How do you cover a greasy patch of protein while also satisfying the charged and polar groups around it? That is the problem posed by this site on a phospholipase A2 from Strongylidae, where aliphatic and aromatic side chains, mostly on helices, lie among lysines, carboxylates and exposed backbone.

Target sequence: MLRNILLLLLSLTYIAADHEIASIPMNLALINFDGMCKCELGYTALVYKGHGCWCGTGASGTPVDEVDTCCKARALCYRAARTSGKCTFMGLYTDMYNWDCIDRIAICKGKTECEKALCACDTAAVRCWARQPKPKSKKKCNKA

Starting design, a helical minibinder of 75 residues: NEEPYENLTPDQQTNRELKKIIAEDLFAVTKEQAAKHGLSTDAVDAGAKITDADEKLAAAVGIMKEVMAEIKAQQ

The predicted pose of the binder on its target:
Amino acid sequence: MLRNILLLLLSLTYIAADHEIASIPMNLALINFDGMCKCELGYTALVYKGHGCWCGTGASGTPVDEVDTCCKARALCYRAARTSGKCTFMGLYTDMYNWDCIDRIAICKGKTECEKALCACDTAAVRCWARQPKPKSKKKCNKA
Amino acid sequence: NEEPYENLTPDQQTNRELKKIIAEDLFAVTKEQAAKHGLSTDAVDAGAKITDADEKLAAAVGIMKEVMAEIKAQQ
């Protein structure tokens, strides 16, 4: 998502912009991901939106902490689902997977390869975040 | 008409907010794709004015499907 003219102009003031690494798409699966956060973490995924370099619309730079590293891993996982051919471009944005919350554990029930891949990306991210304290405030991306 | 924000549970509040965030991103991606392929962005601009979260999200998905189908038809 980070492909606007403003970022191109800003790169004229920065030599090493990592903008070519894709941002996390804000897609229909995000509804499911938010539910998984509530299931396993007890709070909405919106807690993380805009944290660091990778937990929002940004898609470049060195993660600012372990929470942001989880976000980067999720973004790369989604990218792999697209580049491997498991998800079409449209599917990456509009596919939703079935899942259940059972005893605070998210269980993937997706049927297509795209649904399985996106659900796996999301559960891995939620569990990555579960190993970190809940952030009290959102850190900014440290641009070089 | 959309239920007033203060009548929603916290989960309903975050779900409404999430739907609006998703819809806005889908519109942005769709507008970029339409412009890149010489297609009108009028439908996206109209959809972006929708205020009801469920209606806005449904419009964002539908318009994206239509634009992407038209792009495929050009090929």
């Amino acid at each position: 998502m980070l492909r606007n003219i403003l970022l191109l102009l800003l790169s004229l003031t920065y030599i090493a912009a990592d903008h070519e690494i894709a941002s996390i798409p804000m897609n229909l699966a995000l509804i499911n991901f938010d539910g998984m956060c509530k299931c396993e973490l007890g709070y909405t995924a919106l807690v993380y939106k805009g944290h660091g370099c990778w937990c929002g619309t940004g898609a470049s730079g060195t993660p600012v902490d372990e929470v942001d590293t989880c976000c980067k891993a999720r973004a790369l996982c989604y990218r792999a689902a697209r580049t491997s051919g498991k998800c079409t471009f449209m599917g990456l944005y509009t596919d939703m997977y079935n899942w259940d919350c059972i005893d605070r554990i998210a269980i993937c029930k997706g049927k297509t390869e795209c649904e399985k891949a996106l659900c796996a990306c999301d559960t891995a991210a939620v569990r990555c975040w579960a190993r970190q304290p809940k952030p009290k405030s959102k850190k900014k991306c440290n641009k070089a | 008409n959309e239920e007033p924000y203060e009548n929603l549970t916290p989960d309903q509040q975050t779900n409404r907010e999430l739907k609006k965030i998703i819809a806005e991103d889908l519109f942005a991606v769709t507008k970029e794709q339409a412009a890149k392929h010489g297609l009108s962005t009028d439908a996206v601009d109209a959809g972006a004015k929708i205020t009801d979260a469920d209606e806005k999200l449904a419009a964002a998905v539908g318009i994206m499907k239509e634009v992407m189908a038209e792009i495929k038809a050009q090929q």

All structures and binding effects described here are computed, and none is measured. Each mutant is built on and compared with the best design so far, which I call the template. Mutations are always in the binder.

## Mutant 1: T14→V, A28→K

On binder helix 1, T14 hydrogen-bonds to target K38 and rests against T44 and L46, while A28 has no lasting contact. If both mutations are applied, predicted binding goes up, and this becomes the template.

V14 keeps target T44 and L46, and K28 stays free. The binder shifts, and both position 14 and N15 lose their hydrogen bonds to target K38. Those bonds may barely repay the cost of shedding water, though valine's contribution is not isolated.

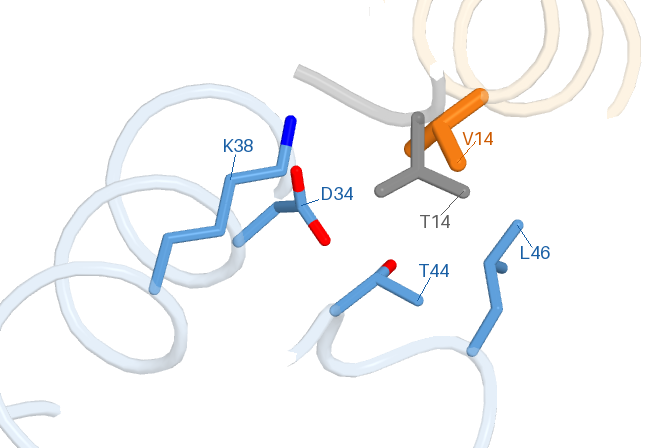
T14→V near target D34, K38, T44 and L46, with the old side chain gray, the new one orange and target residues blue. Each close-up shows one of several predicted models, with close polar atoms joined by dashes; a bond that most other predictions lack is treated as absent in the text.

## Mutant 2: V14→Q, N15→R

V14 sits against target T44 and L46, and N15 only grazes target K38. This variant shows reduced predicted binding.

Q14 keeps both neighbours and restores the hydrogen bond to target K38, but R15 finds no partner. The binder moves, and its M64 loses a contact with target F89. Repulsion between the arginine and K38 could contribute.

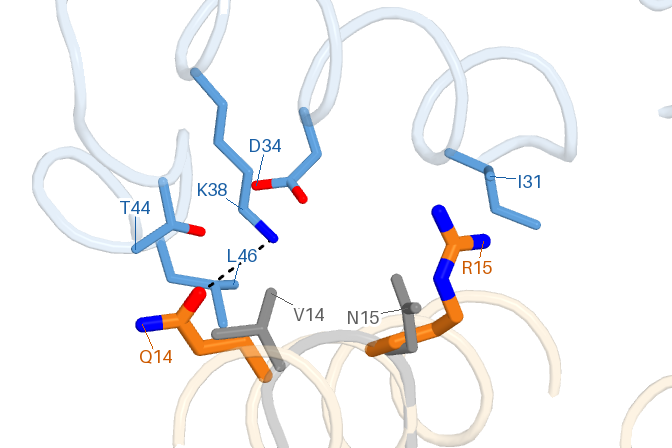
V14→Q and N15→R with target I31, D34, K38, T44 and L46.

## Mutant 3: Q33→F, Q74→H

Q33 on helix 1 leans on target F89, while Q74 on helix 3 is off the interface. All told, the variant is predicted to bind much more weakly.

F33 still meets target F89, but binder M64 again loses it. The new ring may disturb the fit around F89, although that hardly explains so large a drop.

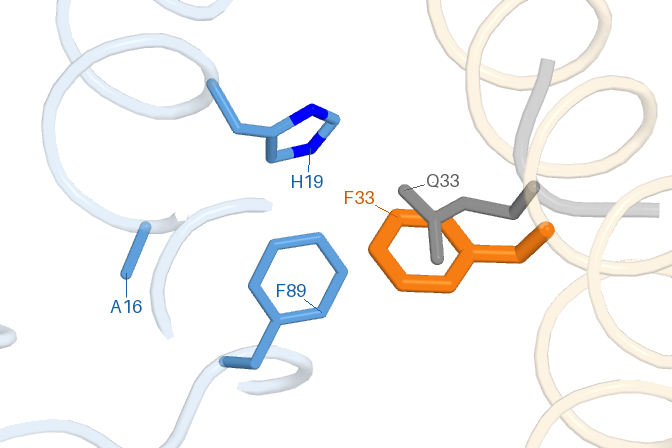
Q33→F with target A16, H19 and F89.

## Mutant 4: L39→F, S40→V, A43→R, L57→Y

L57 on helix 3 touches target L28. Binder loop residues L39 and S40, and A43 on helix 2, make no stable contact. When these mutations are introduced, the modelled complex is weaker.

Y57 reaches target I31 as well as L28, the other three remain unengaged, and the binder shifts. The bulkier ring may be displacing it, or the remote mutations may affect its fold.

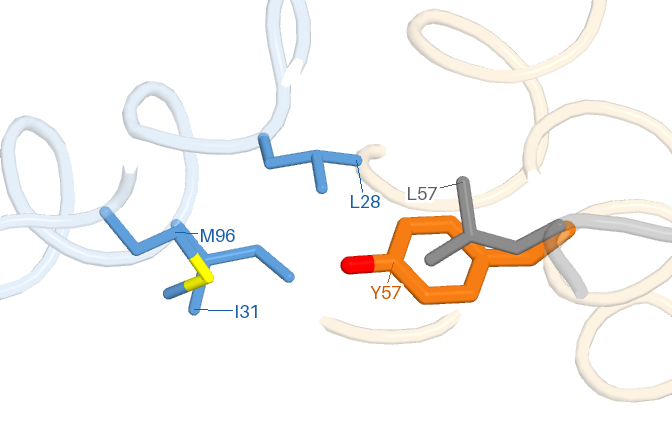
L57→Y with target L28, I31 and M96.

## Mutant 5: N15→L, Q74→R

N15 just brushes target K38, and Q74 has no partner. If this pair is applied, computed binding rises, giving a new template.

The binder settles differently, with L15 against target I31 and R74 still free. Replacing a poorly used amide with a hydrophobic contact is the likelier explanation, though the mutations are not tested separately.

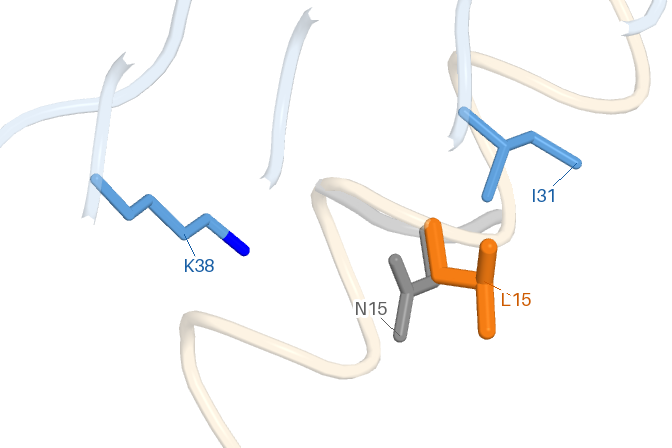
N15→L with target I31 and K38.

## Mutant 6: L18→F, I22→A

In the middle of helix 1, L18 contacts target L30, D34 and L46, and I22 nestles among target M26, N27, L28, L30 and I31. The variant shows sharply reduced predicted binding.

The binder cannot be placed reliably, so there are no new contacts to read. Plausibly alanine leaves a cavity, phenylalanine crowds its neighbours, or both.

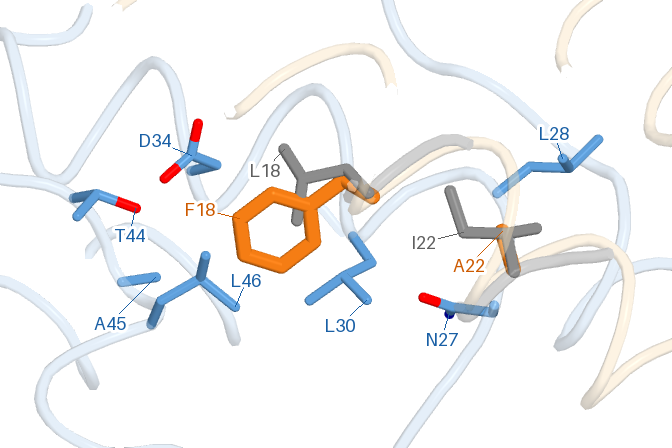
L18→F and I22→A with target N27, L28, L30, D34 and L46.

## Mutant 7: L18→P, L26→H

L18 covers target L30, D34 and L46, while L26, two turns along, touches target Y93. Overall, this variant is expected to bind far more weakly.

No trustworthy arrangement emerges. Proline lacks the backbone NH that a helix needs and may distort helix 1, while histidine makes a hydrophobic contact more polar.

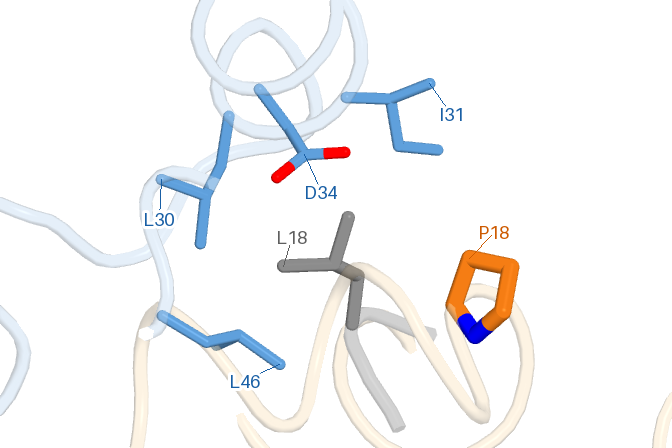
L18→P laid onto the template's pose, with target L30, I31, D34 and L46.

## Mutant 8: E17→Q, I22→L, V29→Y, L57→V

E17 skims target L46, I22 fits among target residues from M26 to I31, V29 meets target F89 and Y93, and L57 meets target L28. With all four mutations, the predicted complex is much weaker.

Its geometry is too uncertain to assign blame. Leucine branches differently from isoleucine and may fit poorly, and tyrosine may be too big for the space beside the target's rings.

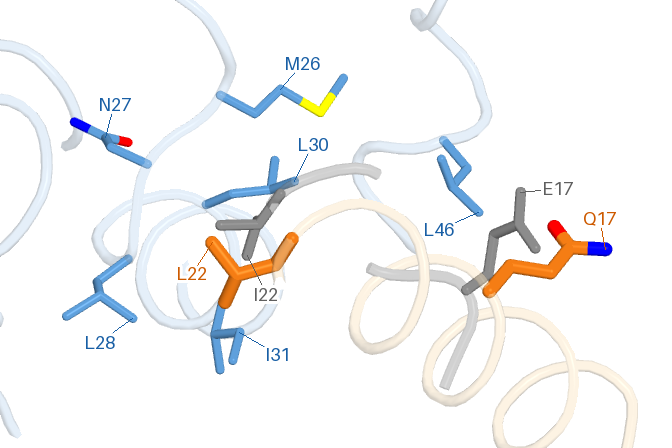
I22→L and E17→Q with target M26, N27, L28, L30, I31 and L46.

## Mutant 9: N7→G, S40→P, A53→P, M64→F

M64 on helix 3 lies against target F89, M90 and Y93. Binder N7 and S40 in loops, and A53 on helix 3, have no steady partners. If these mutations are applied, predicted binding stays about flat, and the template is unchanged.

F64 keeps methionine's contacts and adds target T94, while the others stay clear. A ring seems to fit here without evident benefit.

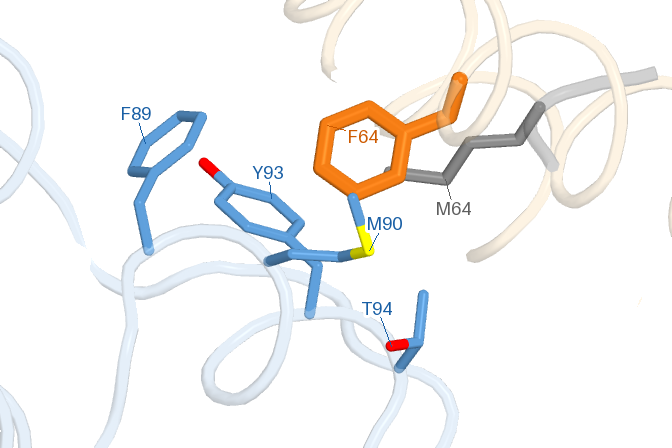
M64→F with target F89, M90, Y93 and T94.

## Mutant 10: N7→E, V14→H, L26→I, M64→F

N7 is free, V14 touches target T44 and L46, L26 touches target Y93, and M64 spans target F89, M90 and Y93. This variant shows greatly reduced computed binding.

H14 hydrogen-bonds to target D34 and T44, F64 again adds T94, and binder I21 gains target L46. However, I26 hardly reaches Y93, binder I22 loses target M26, and the salt bridge from binder D11 to target K38 breaks. Since F64 is tolerated in mutant 9, H14 and I26 are the stronger suspects.

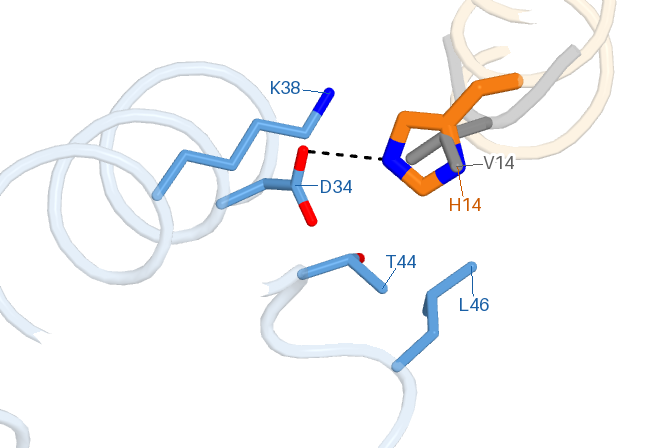
V14→H with target D34, K38, T44 and L46.

## Mutant 11: L15→R, V29→A, M64→I, M68→L

L15 covers target I31, while V29, M64 and M68 share the target's F89, M90 and Y93 cluster. All told, the variant binds far more weakly in the prediction.

R15 loses I31, A29 and I64 retain only Y93, and L68 preserves the contacts with F89 and M90. Thinning the hydrophobic cover in two places probably accounts for the loss.

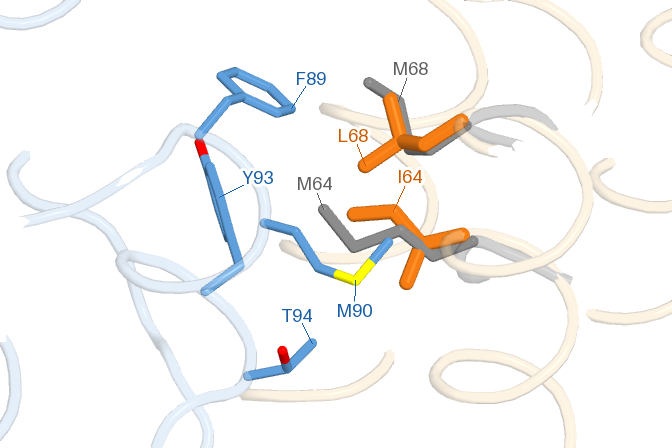
M64→I and M68→L with target F89, M90, Y93 and T94, the old binder laid onto the new pose.

## Mutant 12: D11→N, V14→A

D11 on helix 1 forms the salt bridge to target K38, and V14 rests on target T44 and L46. When both are mutated, the modelled complex is much weaker.

N11 still touches K38 and makes a backbone hydrogen bond with it, but the charge pairing is gone. A14 reaches only T44, and binder L18 also loses target L46. Either the missing charge or the reduced cover on L46 could be responsible.

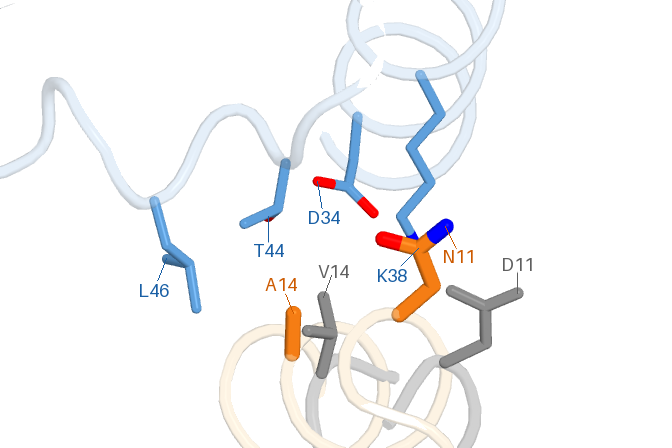
V14→A and D11→N with target D34, K38, T44 and L46.

## Mutant 13: I21→L, K65→R

I21 on helix 1 contacts target M26 and K49, and K65 on helix 3 lies along target M90. If these swaps are made, predicted binding hardly moves, so the template stays.

L21 keeps only K49, R65 keeps M90, and binder M68 slips off M90. Both swaps preserve side-chain character, which may be why they are tolerated.

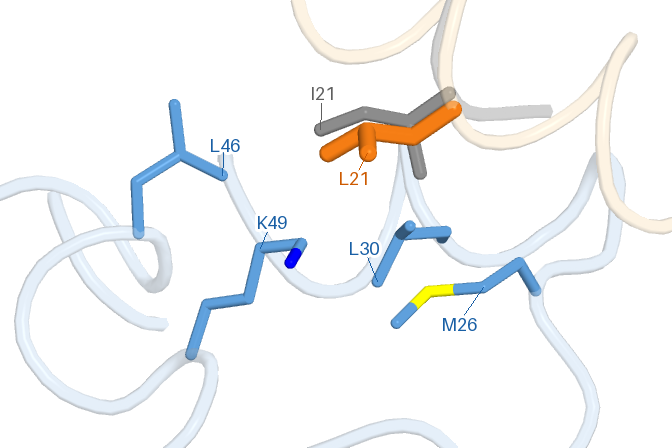
I21→L with target M26, L30, L46 and K49.

## Mutant 14: V14→I, L15→E, I21→N, K65→A

V14 touches target T44 and L46, L15 target I31, I21 target M26 and K49, and K65 target M90. The variant shows a large fall in predicted binding.

I14 holds only T44, E15 is unengaged, N21 holds only K49, and A65 scarcely reaches M90. As the binder shifts, D11 loses its salt bridge and I22 loses target N27 and L28. Binder L18 gains target I31, and D25 gains target T57 and a salt bridge to K49, but these apparently cannot offset the losses.

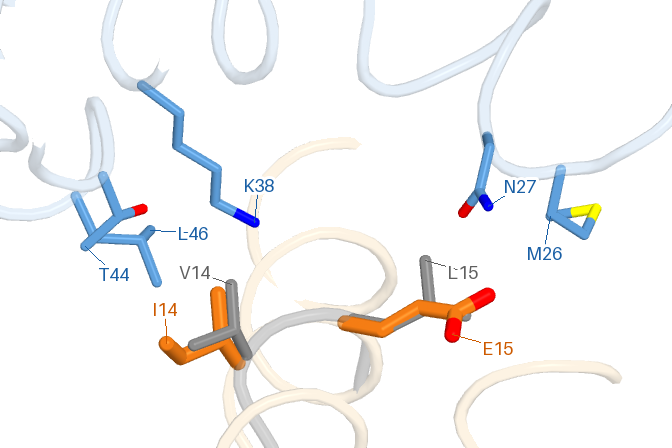
V14→I and L15→E with target M26, N27, K38, T44 and L46, the old binder laid onto the new pose.

## Mutant 15: L15→F, I22→R

L15 and I22 both touch target I31, and I22 also meets target M26, N27, L28 and L30. Taken together, the mutations are predicted to weaken binding severely.

No dependable binding mode is found. Forcing a long, charged arginine into the largely hydrophobic space of I22 is the likely problem, so F15 cannot be judged.

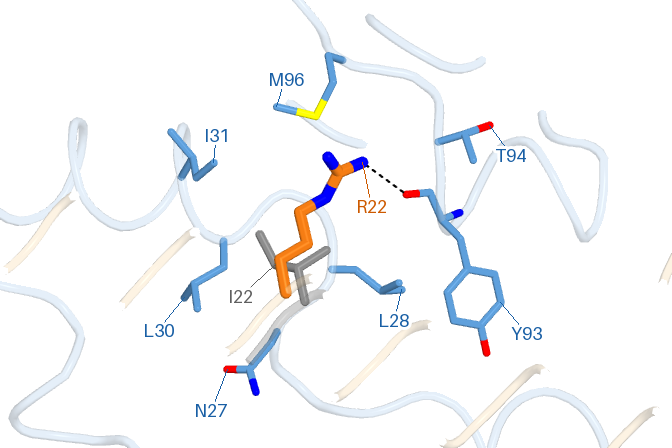
I22→R with target N27, L28, L30, I31 and Y93.

## Mutant 16: D25→N, K28→R, K31→R, R74→Q

D25 on helix 1 touches target M26 and hydrogen-bonds to its backbone. Binder K28, K31 and R74 lack stable contacts. When these mutations are introduced, the computed complex is tighter, and it becomes the template.

N25 bonds to the backbone of both target S23 and M26, and R28 also bonds to S23, while R31 and Q74 remain free. An amide can donate as well as accept hydrogen bonds, and arginine offers more reach and donors than lysine. Together they may outweigh the costs: binder I22 loses target M26, L57 loses target L28, and E32 comes near the like-charged target E20.

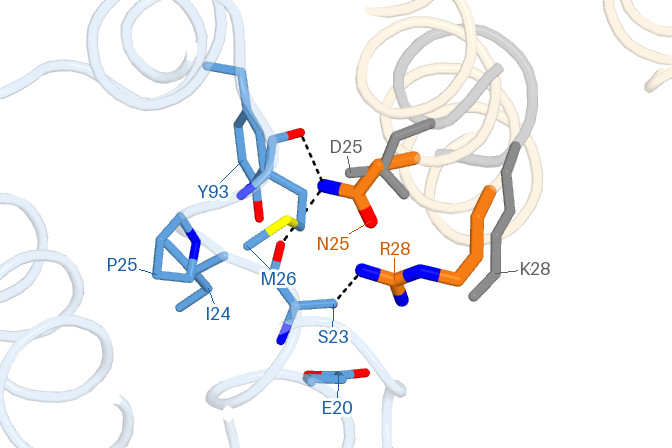
D25→N and K28→R with target E20, S23, I24, P25 and M26.

## Mutant 17: E17→I, R28→M

E17 now rests on target L46, and R28 bonds to target S23. If both are replaced, predicted binding drops steeply.

The binder's placement becomes unreliable. Methionine cannot reproduce arginine's hydrogen bond, but earlier templates manage without it, so that is at most a partial explanation. Swapping two charges for greasy side chains might also blur which face of the helix binds.

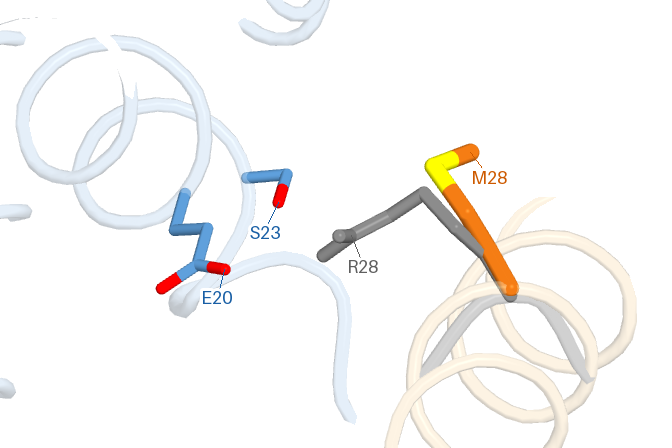
R28→M laid onto the template's pose, with target E20 and S23.

## What the predictions favor

The best design is mutant 16, predicted to bind far better than the start, with a confidently modelled interface. It carries T14→V, N15→L, D25→N, A28→R and K31→R, with position 74 back to glutamine.

Final sequence: NEEPYENLTPDQQVLRELKKIIAENLFRVTREQAAKHGLSTDAVDAGAKITDADEKLAAAVGIMKEVMAEIKAQQ

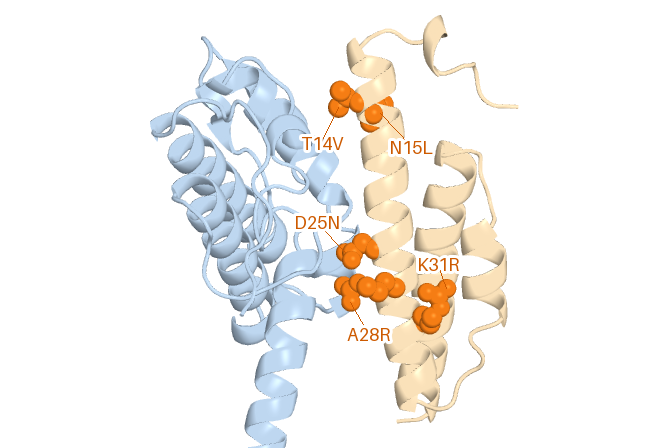
The final complex, with the target pale blue, the binder pale orange and side chains that differ from the start as orange spheres.

Every mutant combines mutations, so preferences at single positions are inferences. The predictions favor an aliphatic stripe along helix 1: V14 on target T44 and L46, L15 on target I31, and L18 and I22 around target L30. The target's F89, M90 and Y93 want hydrophobic cover from binder L26, V29, M64 and M68, with Q33 alongside. Phenylalanine at binder position 64, leucine at 21 and arginine at 65 appear tolerated.

Polar groups do best flanking that stripe, with a carboxylate at binder position 11 for target K38, and hydrogen-bonding side chains at 25 and 28 for target S23 and the M26 backbone. The predictions argue against charges at binder positions 15 and 22, reshaping L18 or I22, proline in the middle of helix 1, and giving up hydrophobic fit at position 14 for an extra hydrogen bond.